# Design review of an antibody Fv against FosA

The target was glutathione transferase FosA from Chlorobiaceae, possibly a single domain of the protein.

Target sequence: MRRPKLTGINQITLRVNDMRVAEEFYVELLGFHVDRRAGANIVYLRINSDLLVLVKAETPGMAESRDIRVDHFGFRLSTDVEVDDAAAFLEDQGVHMVTRPANRREGRAFFVMDPDGNLVEFYSMKSRGSEAPQEIDTTSAARQAAEVRKSLSSESEQPKPRRSRK

Starting Fv: VH: QVQLQQSGAEVKKPGESLKISCEASGYDFTDFRIGWVRQMPGKGLEWMGIIYPKNFETRYSPPFQGQVTITADRSITTAYLEWSSLKASDTAMYYCARRPALKPNPRLNPWGQGTLVTVSS VL: DIQMTQSPDSLAVSLGERATINCESSQTLLYSSTGFNLLAWYQQKPGQPPKLLISWAFTRASGVPDRFSGSGSGTSFTLTISSLQAEDVAVYYCQQAYSDPFTFGQGTRLEIK

Structure prediction before any mutation:
Amino acid sequence: MRRPKLTGINQITLRVNDMRVAEEFYVELLGFHVDRRAGANIVYLRINSDLLVLVKAETPGMAESRDIRVDHFGFRLSTDVEVDDAAAFLEDQGVHMVTRPANRREGRAFFVMDPDGNLVEFYSMKSRGSEAPQEIDTTSAARQAAEVRKSLSSESEQPKPRRSRK
Amino acid sequence: QVQLQQSGAEVKKPGESLKISCEASGYDFTDFRIGWVRQMPGKGLEWMGIIYPKNFETRYSPPFQGQVTITADRSITTAYLEWSSLKASDTAMYYCARRPALKPNPRLNPWGQGTLVTVSS
Amino acid sequence: DIQMTQSPDSLAVSLGERATINCESSQTLLYSSTGFNLLAWYQQKPGQPPKLLISWAFTRASGVPDRFSGSGSGTSFTLTISSLQAEDVAVYYCQQAYSDPFTFGQGTRLEIK
């Protein structure tokens, strides 16, 4: 009996409402490289061996309009200083800051919203060498993300078309 | 430290030309847009128009289209607001403000300190 | 152009009391694919340029005290100062960034009662 020999989580695919707007965020601001395109509706982005695939949504939607099973995803930076520098850069570029850099048990982090309303984390890990601790407190990160999403959902936004005439 | 430094106050007569400046520092000038806002004495804020120094694209609010010219000089990281023939009704405080290039974006930050333009006979 | 209408035009509030300023837009500012409202609030003190208080209808700019909060969605928005301080005497403007040209509300003057 043999377990699979996994080497990491190396891909995520996002549905996007507007491909140009998503590429501005992920390619122009975050520095992902365009690996290839499959027609007008799919773009494969890469940082090293990691893939971020953008797929144009058939129907416009908002991240919070579903039973959310993926709370957020994140991009790791090497140092706390780089986390602070990234937050300053993204805020200055007008990215929707959800939280600003703060220390937590496992490192330093902040959260933003991408153009499609996905919650995106930027973080560093406390280091005792070249490796991150295996015992990262995922409860702390999940709780912080949940509080941010509750803050967003408590605003009275309406994904359905509004009836402005009666 | 991102800054927008505007040129000094101006006193002019009707019919004269004027060009006021907004010098940017502390960031890459071609990565942001610069907008101009008028505030008439005792009145509110009025959006005049905007320039993107990367490609010199400009847009004007309808009341200001054809009334002013917005330009930029990338070599000295400066945006300009220019009148070819001032009117007394141009008496106002004029602000520049920085807008992120990423759209959509509701943010104007920072603002210049303002340039008071007084036009009287 | 999107018209922005503030109410009231002026307001006097006692120190430590709540101040509420309303802003109405002539069309929705909700960016329909994201749930984001493209609205900002600015504070202008006498003799000073405007200062960004709130972007995205709800998000305080860095360094803005917690007593300032934004709410609302679509066409109706509110700026609230939960406990008025003396330094909050200013004119407050809402501004839409949904479409060019940007437009501002006419302003609300806030004074100490």
């Amino acid at each position: 009996m043999r377990r699979p020999k996994l080497t990491g989580i190396n891909q995520i695919t996002l549905r996007v409402n507007d491909m140009r707007v998503a590429e501005e965020f992920y390619v122009e601001l975050l520095g992902f490289h365009v690996d290839r395109r499959a027609g007008a509706n799919i773009v494969y982005l890469r940082i090293n061996s990691d893939l971020l695939v953008l797929v144009k949504a058939e129907t416009p939607g908002m991240a919070e309009s579903r039973d959310i099973r993926v709370d957020h995803f994140g991009f790791r930076l090497s140092t706390d200083v780089e986390v602070d520098d990234a937050a300053a850069f993204l805020e200055d570029q007008g990215v929707h800051m959800v939280t600003r850099p703060a220390n937590r048990r496992e490192g330093r982090a902040f959260f933003v919203m991408d153009p499609d309303g996905n919650l995106v984390e930027f973080y560093s890990m406390k280091s005792r060498g070249s490796e991150a601790p295996q015992e990262i407190d995922t409860t702390s990160a999940a709780r912080q993300a949940a509080e941010v999403r509750k803050s967003l959902s408590s605003e009275s936004e309406q994904p359905k078309p509004r009836r402005s005439r009666k | 430290q991102v800054q927008l430094q505007q040129s000094g106050a101006e006193v002019k007569k009707p019919g004269e030309s004027l060009k006021i400046s907004c010098e940017a520092s502390g960031y890459d000038f071609t990565d942001f847009r610069i907008g101009w806002v008028r505030q008439m004495p005792g009145k509110g804020l009025e959006w005049m128009g905007i320039i993107y120094p990367k490609n010199f694209e400009t847009r004007y609010s309808p009341p200001f289209q054809g009334q002013v010219t917005i330009t930029a000089d990338r070599s000295i990281t400066t945006a300009y607001l220019e009148w070819s023939s001032l009117k007394a009704s141009d008496t106002a405080m004029y602000y520049c403000a920085r807008r992120p290039a990423l759209k959509p974006n509701p943010r104007l930050n920072p603002w210049g300190q303002g340039t008071l333009v007084t036009v009287s006979s | 152009d999107i018209q922005m209408t503030q109410s009231p035009d002026s307001l006097a509030v006692s120190l430590g009391e709540r101040a509420t300023i309303n802003c109405e837009s002539s069309q929705t500012l909700l960016y329909s694919s994201t749930g984001f409202n493209l609205l900002a609030w600015y504070q202008q003190k006498p003799g000073q340029p405007p200062k960004l208080l709130i972007s995205w209808a709800f998000t305080r700019a860095s360094g803005v005290p917690d007593r300032f909060s934004g709410s609302g969605s679509g066409t109706s928005f509110t700026l609230t100062i939960s406990s008025l301080q003396a330094e909050d005497v200013a004119v407050y403007y809402c501004q839409q960034a949904y479409s060019d040209p940007f437009t501002f509300g006419q302003g609300t003057r806030l004074e100490i009662k």

The starting site included helical Glu91, Asp92 and Gln93, the following loop through His96, and a patch around Met113, with further contacts including Asn17 and Leu29. Antibody residues are marked HC (heavy chain) or LC (light chain), and unmarked residues belong to the target. Numbering is sequential along each chain.

All structures and shifts in binding here were computed, and none was measured. Each candidate was built from and compared with the template, the best design up to that point.

## LC S33E/G35E

With LC S33E/G35E in CDR-L1, predicted binding was weaker. LC Glu33 kept the serine's backbone hydrogen bond to Asn17 and added packing there. LC Gly35 had only grazed Met62, whereas its replacement lay near Glu64, where charge repulsion may have outweighed that gain. HC Pro100 also lost contact with Gly94.

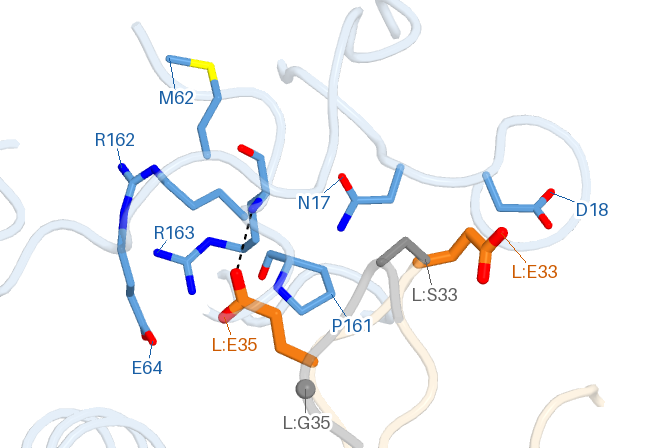
LC S33E/G35E near Asn17, Met62 and Glu64, with old side chains gray, new ones orange and target residues blue. Dashes in these pictures mark polar contacts in a single prediction; the discussion ignores those that don't recur across predictions.

## HC F32Y and LC S33F/T34F

HC F32Y with LC S33F/T34F made a far poorer predicted binder. In the template, HC Phe32 of CDR-H1 rested against Asp92 and Gln93, LC Ser33 bonded to Asn17, and LC Thr34 brushed Met62, Pro115 and Asp116. Two new rings may have crowded CDR-L1, but the candidate could not be placed reliably enough to tell.

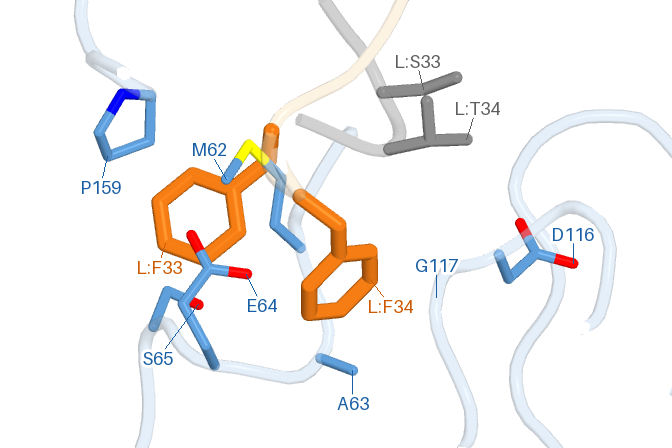
LC S33F/T34F laid onto the template's pose, near Met62, Ala63, Asp116 and Gly117.

## HC L102D and LC T59I

After HC L102D and LC T59I, predicted binding fell sharply. HC Leu102 in CDR-H3 had packed against Leu29, while LC Thr59 in CDR-L2 skimmed His96 and Met97. A carboxylate is plausibly costly beside nonpolar Leu29, although no dependable complex emerged to confirm that reading.

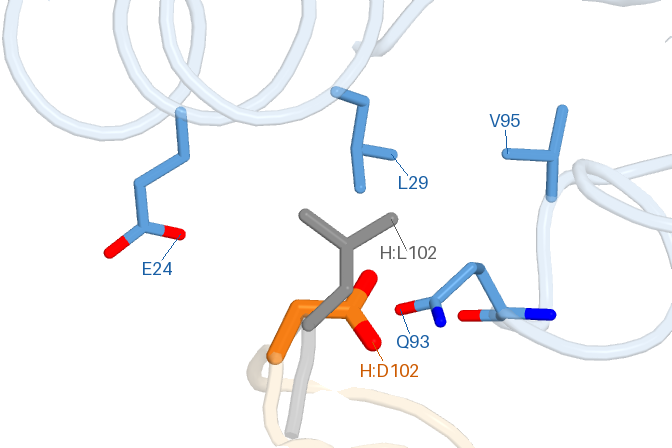
HC L102D superimposed on the template's pose, with Glu24, Leu29, Gln93 and Val95.

## HC F32L and LC L30F/T59Y

The candidate carrying HC F32L and LC L30F/T59Y was predicted to bind much more weakly. It removed the ring lying against Asp92 and Gln93 and enlarged two peripheral residues, of which LC Leu30 had no consistent target contact. Its placement was uncertain, leaving the cause unresolved.

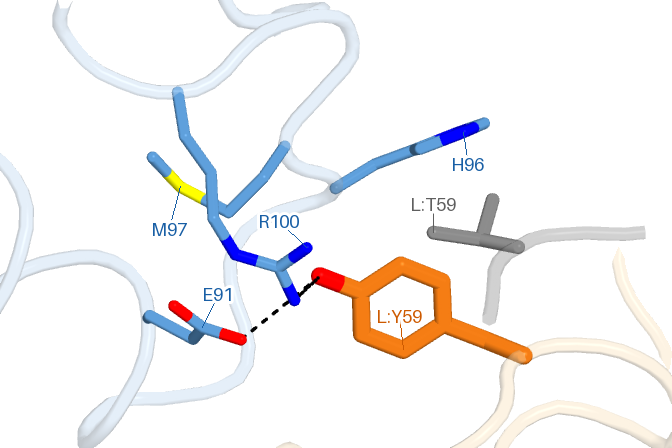
LC T59Y with Glu91, His96, Met97 and Arg100.

## LC S33N/F36L

LC S33N/F36L strengthened predicted binding and became the template. LC Asn33 hydrogen-bonded to Asn17, which the serine had reached through its backbone. LC Leu36 kept the phenylalanine's contacts with His96 and Met113 but gave up Gly117.

Nearby, LC Ser32 gained a backbone-to-backbone hydrogen bond with Ala63, and LC Thr34 settled against Met113 and Pro115. The amide and the smaller hydrophobic side chain may together have seated CDR-L1 better.

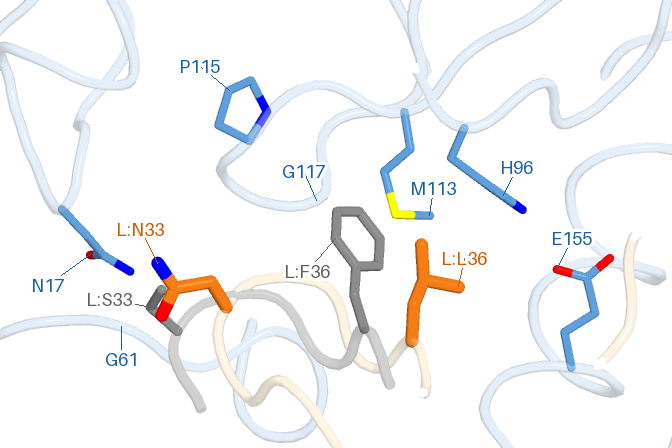
LC S33N/F36L with Asn17, His96, Met113 and Pro115.

## HC R98N and LC S32W

Predicted binding with HC R98N and LC S32W was far weaker than the new template's. HC Arg98 in CDR-H3 had formed a salt bridge with Asp92, which a short, neutral asparagine cannot reproduce. Tryptophan added bulk where LC Ser32 had bonded to Ala63. Either could have hurt, and no trustworthy binding geometry was found.

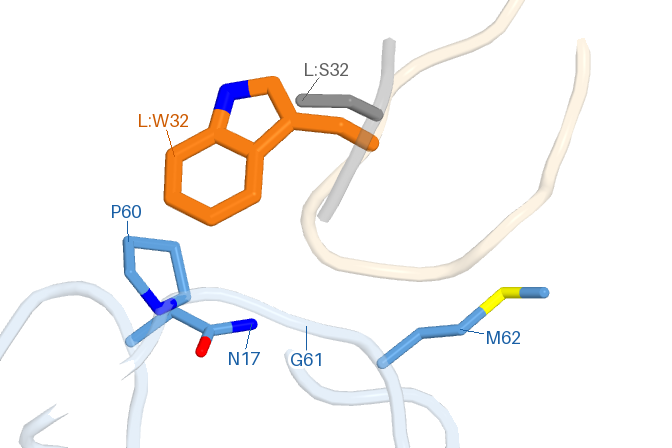
LC S32W beside Asn17, Pro60, Gly61 and Met62.

## HC K103R/R107Q and LC S32P

Combining HC K103R/R107Q with LC S32P gave a poorer predicted binder. In CDR-H3, HC Arg103 turned the lysine's faint contact with Val21 into packing and formed a salt bridge with Glu24. HC Gln107 traded the arginine's packing against Glu91 for a hydrogen bond to the Gly94 backbone.

However, the Fv shifted. LC Pro32 made a backbone bond to Asn17 in place of Ala63, LC Asn33 lost Asn17, and LC Thr34 exchanged Met113 for Asp116. Proline's rigidity may have unsettled CDR-L1 enough to mask any heavy-chain gain.

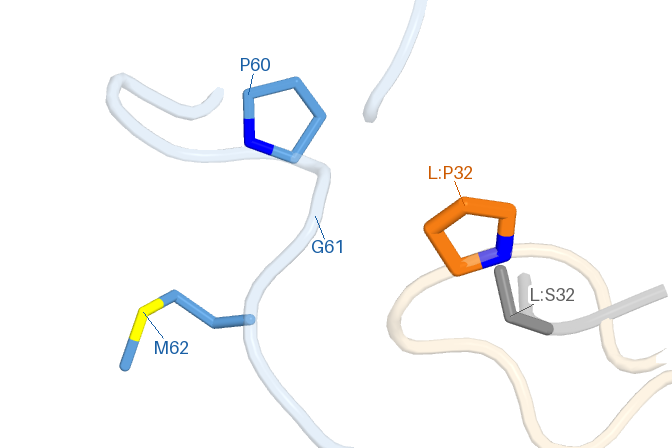
LC S32P beside Pro60, Gly61 and Met62.

## LC L30P/W56Q

LC L30P/W56Q weakened predicted binding. Neither residue at LC position 30 engaged the target consistently. In CDR-L2, the packing of LC Trp56 against His96 gave way to a glutamine hydrogen bond with the Gly94 backbone. The Fv moved, bringing HC Asp31 onto Phe89 and Gln93 while CDR-L1 lost contacts at Ala63, Met113 and Gly117. The broad indole may have helped position the light chain.

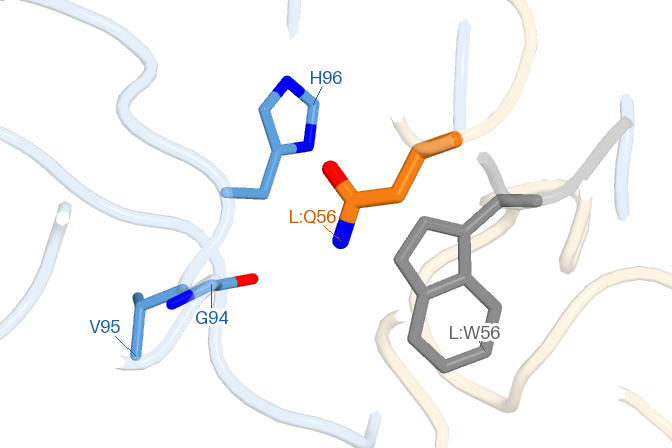
LC W56Q with Gly94, Val95 and His96.

## LC L30Y/G35R/S62Q

LC L30Y/G35R/S62Q produced a much poorer predicted binder. The old residues had little or no target contact, and the larger ones made only glancing contact. In a shifted complex, LC Ser32, LC Asn33 and LC Thr34 lost Ala63, Asn17 and Met113, respectively. New packing by LC Leu36 on Leu152 and LC Phe58 on His96 apparently did not compensate.

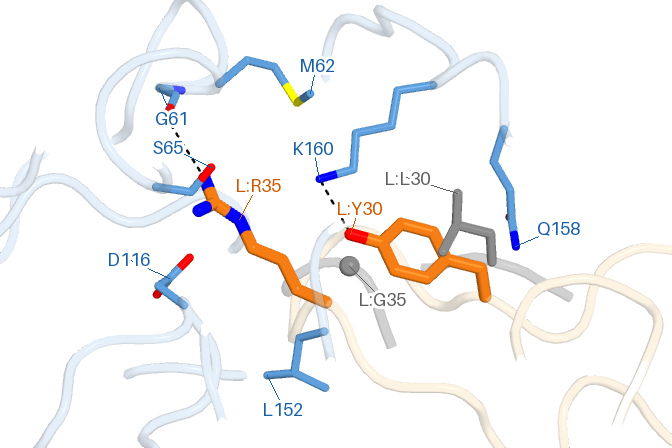
LC L30Y/G35R with Met62, Asp116 and Leu152.

## LC T34R/W56K/A61L

For LC T34R/W56K/A61L, predicted binding was far weaker. LC Thr34 had fitted against Met113, Pro115 and Gly117, and LC Trp56 against His96, while LC Ala61 only brushed Glu91 and Arg100. Long, positively charged side chains probably suited the two packing sites badly, but the modelled complex was too uncertain to interpret.

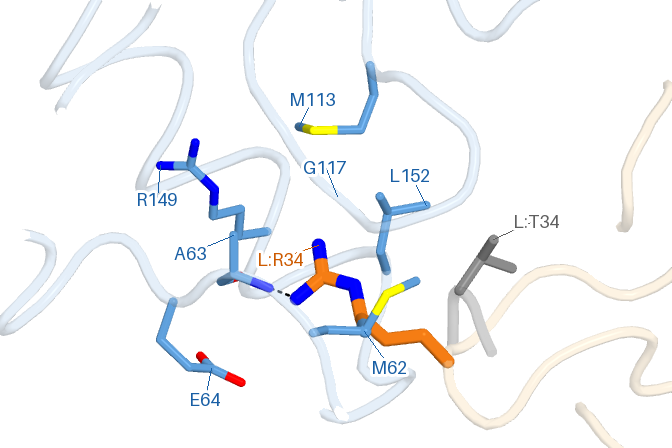
LC T34R with Met62, Glu64, Met113 and Gly117.

## HC F32N and LC L36V

Pairing HC F32N with LC L36V greatly weakened predicted binding. HC Asn32 merely grazed Gln93, where phenylalanine had covered both it and Asp92. LC Val36 scarcely reached His96 and lost the leucine's Met113 contact. The hydrogen bonds from HC Asn105 to Gly94 and LC Ser32 to Ala63 also disappeared. Both replacements seemed too small for their sites.

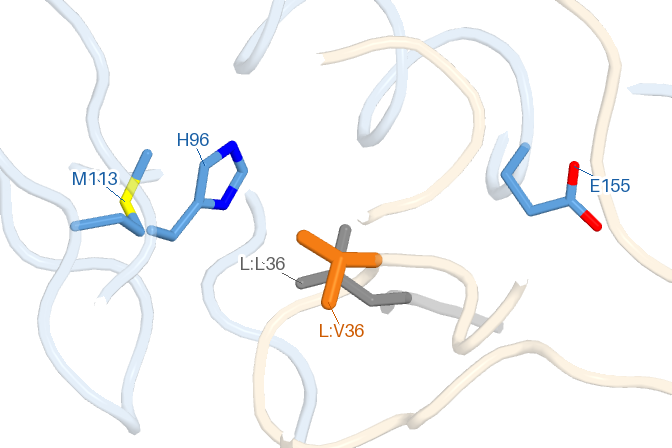
LC L36V with His96, Met113 and Glu155.

## HC R107Y and LC L36F

With HC R107Y and the reversion LC L36F, the Fv was a poorer predicted binder. HC Tyr107 bonded to the Glu91 backbone and lay against Gly94, replacing the arginine's packing on Glu91. LC Phe36 extended beyond His96 and Met113 to Asp114, Pro115 and Gly117. Yet the Fv shifted, parting HC Asn105 from Gly94 and breaking the LC Ser32 bond to Ala63. The rings may have gained contact at their neighbours' expense.

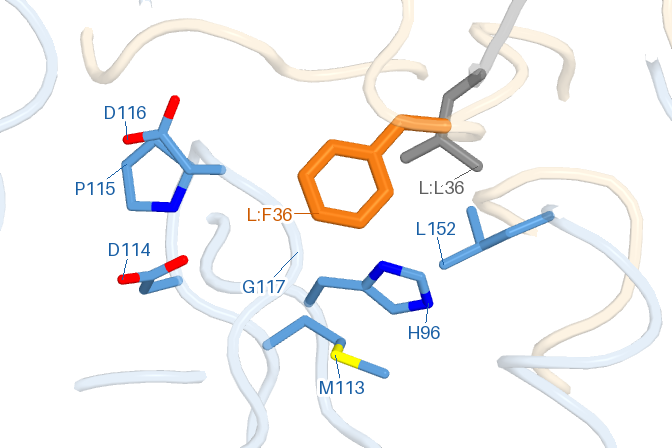
LC L36F with His96, Met113, Asp114, Pro115 and Gly117.

## HC P100G/L102Y/K103R

HC P100G/L102Y/K103R yielded a better predicted binder, and these changes joined LC S33N/F36L in the template. Where leucine had met Glu24 and Leu29, HC Tyr102 spanned Phe25, Leu29, Gln93, Gly94, Val95 and Pro115, suggesting that this largely nonpolar patch had room for a ring. HC Arg103 replaced a lysine that grazed Val21 and again paired with Glu24, despite the nearby positive charge of Arg20.

HC Gly100 surrendered the proline's packing on Gln93 and Gly94, perhaps freeing the loop to adjust. HC Asp31 and HC Ala101 gained backbone hydrogen bonds to Gln93, while HC Asn105 lost its bond to Gly94. No single change could be credited.

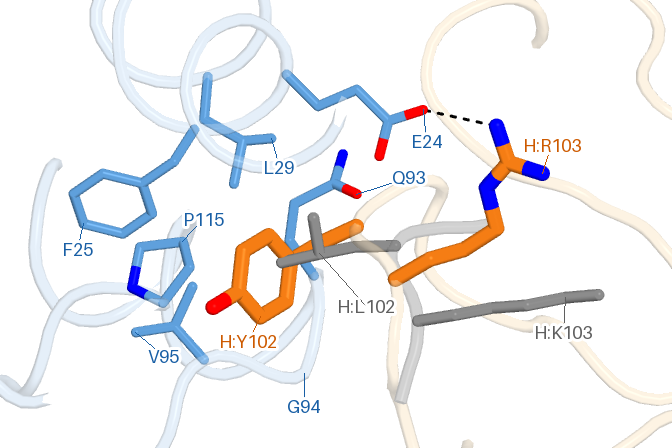
HC L102Y/K103R with Glu24, Phe25, Leu29, Val95 and Pro115.

## HC P104L/R107Q

After HC P104L/R107Q, predicted binding was stronger again, and both changes were kept. HC Pro104 had made no lasting contact, whereas leucine reached the nonpolar Val21 and Pro115. HC Gln107 retained the bond to the Glu91 backbone and the Gly94 packing that arginine made in this template, but lost its salt bridges with Glu91 and Asp92.

Elsewhere, HC Tyr52 engaged Glu28, and HC Tyr102 exchanged Gln93 for Glu24. Added packing may have offset the lost charge pairs, although neither change was tested alone.

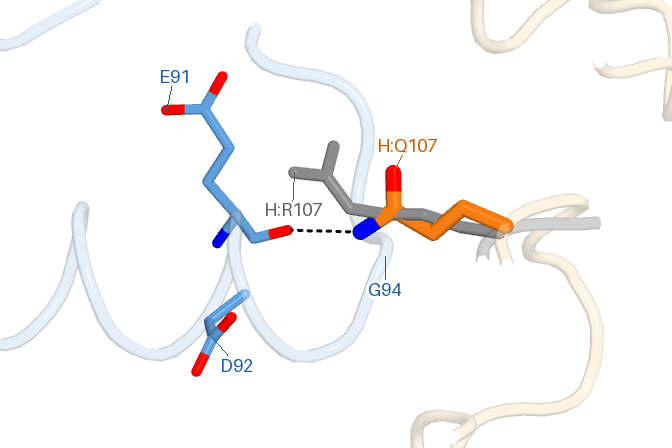
HC R107Q with Glu91, Asp92 and Gly94.

## The Fv with HC P100G/L102Y/K103R/P104L/R107Q and LC S33N/F36L

This last template was the best design overall, with far stronger predicted binding than the starting Fv and a confidently modelled interface.

Final Fv: VH: QVQLQQSGAEVKKPGESLKISCEASGYDFTDFRIGWVRQMPGKGLEWMGIIYPKNFETRYSPPFQGQVTITADRSITTAYLEWSSLKASDTAMYYCARRGAYRLNPQLNPWGQGTLVTVSS VL: DIQMTQSPDSLAVSLGERATINCESSQTLLYSNTGLNLLAWYQQKPGQPPKLLISWAFTRASGVPDRFSGSGSGTSFTLTISSLQAEDVAVYYCQQAYSDPFTFGQGTRLEIK

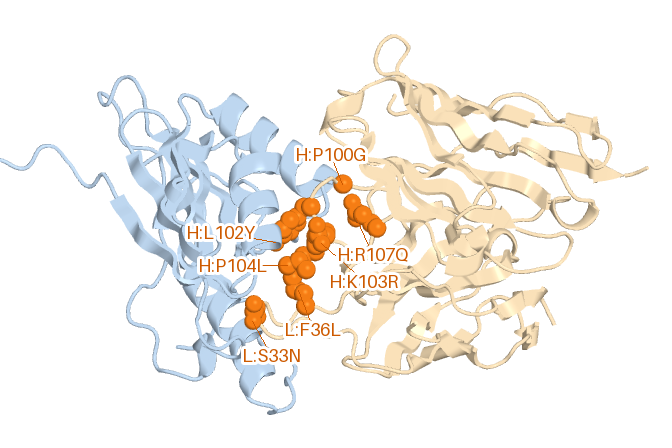
The whole final complex, with the target pale blue, the Fv pale orange and side chains that differ from the start as orange spheres.

## What this target wants from a binder

The predictions favored a CDR-H3 that covered the nonpolar surface of Val21, Phe25, Leu29, Val95 and Pro115, using aromatic HC Tyr102 and aliphatic HC Leu104 alongside flexible HC Gly100. Surrounding acids took basic partners: HC Arg98 for Asp92, HC Arg33 and HC Arg103 for Glu24, and HC Lys54 for Glu28. At HC position 107, a neutral hydrogen-bond donor sufficed in the final setting.

They also favored keeping HC Phe32 against Asp92 and Gln93 and LC Trp56 against His96. CDR-L1 fared best with modest side chains: LC Asn33 for Asn17, and LC Thr34 and LC Leu36 around Met113.

Because the changes came in groups, the cautions remain inferences. Weaker predicted binding accompanied added charge, rings or proline in CDR-L1, an acid at HC position 102, and every tested replacement of HC Phe32, HC Arg98 or LC Trp56. Each candidate whose pose shifted was also a poorer predicted binder, despite gaining new contacts.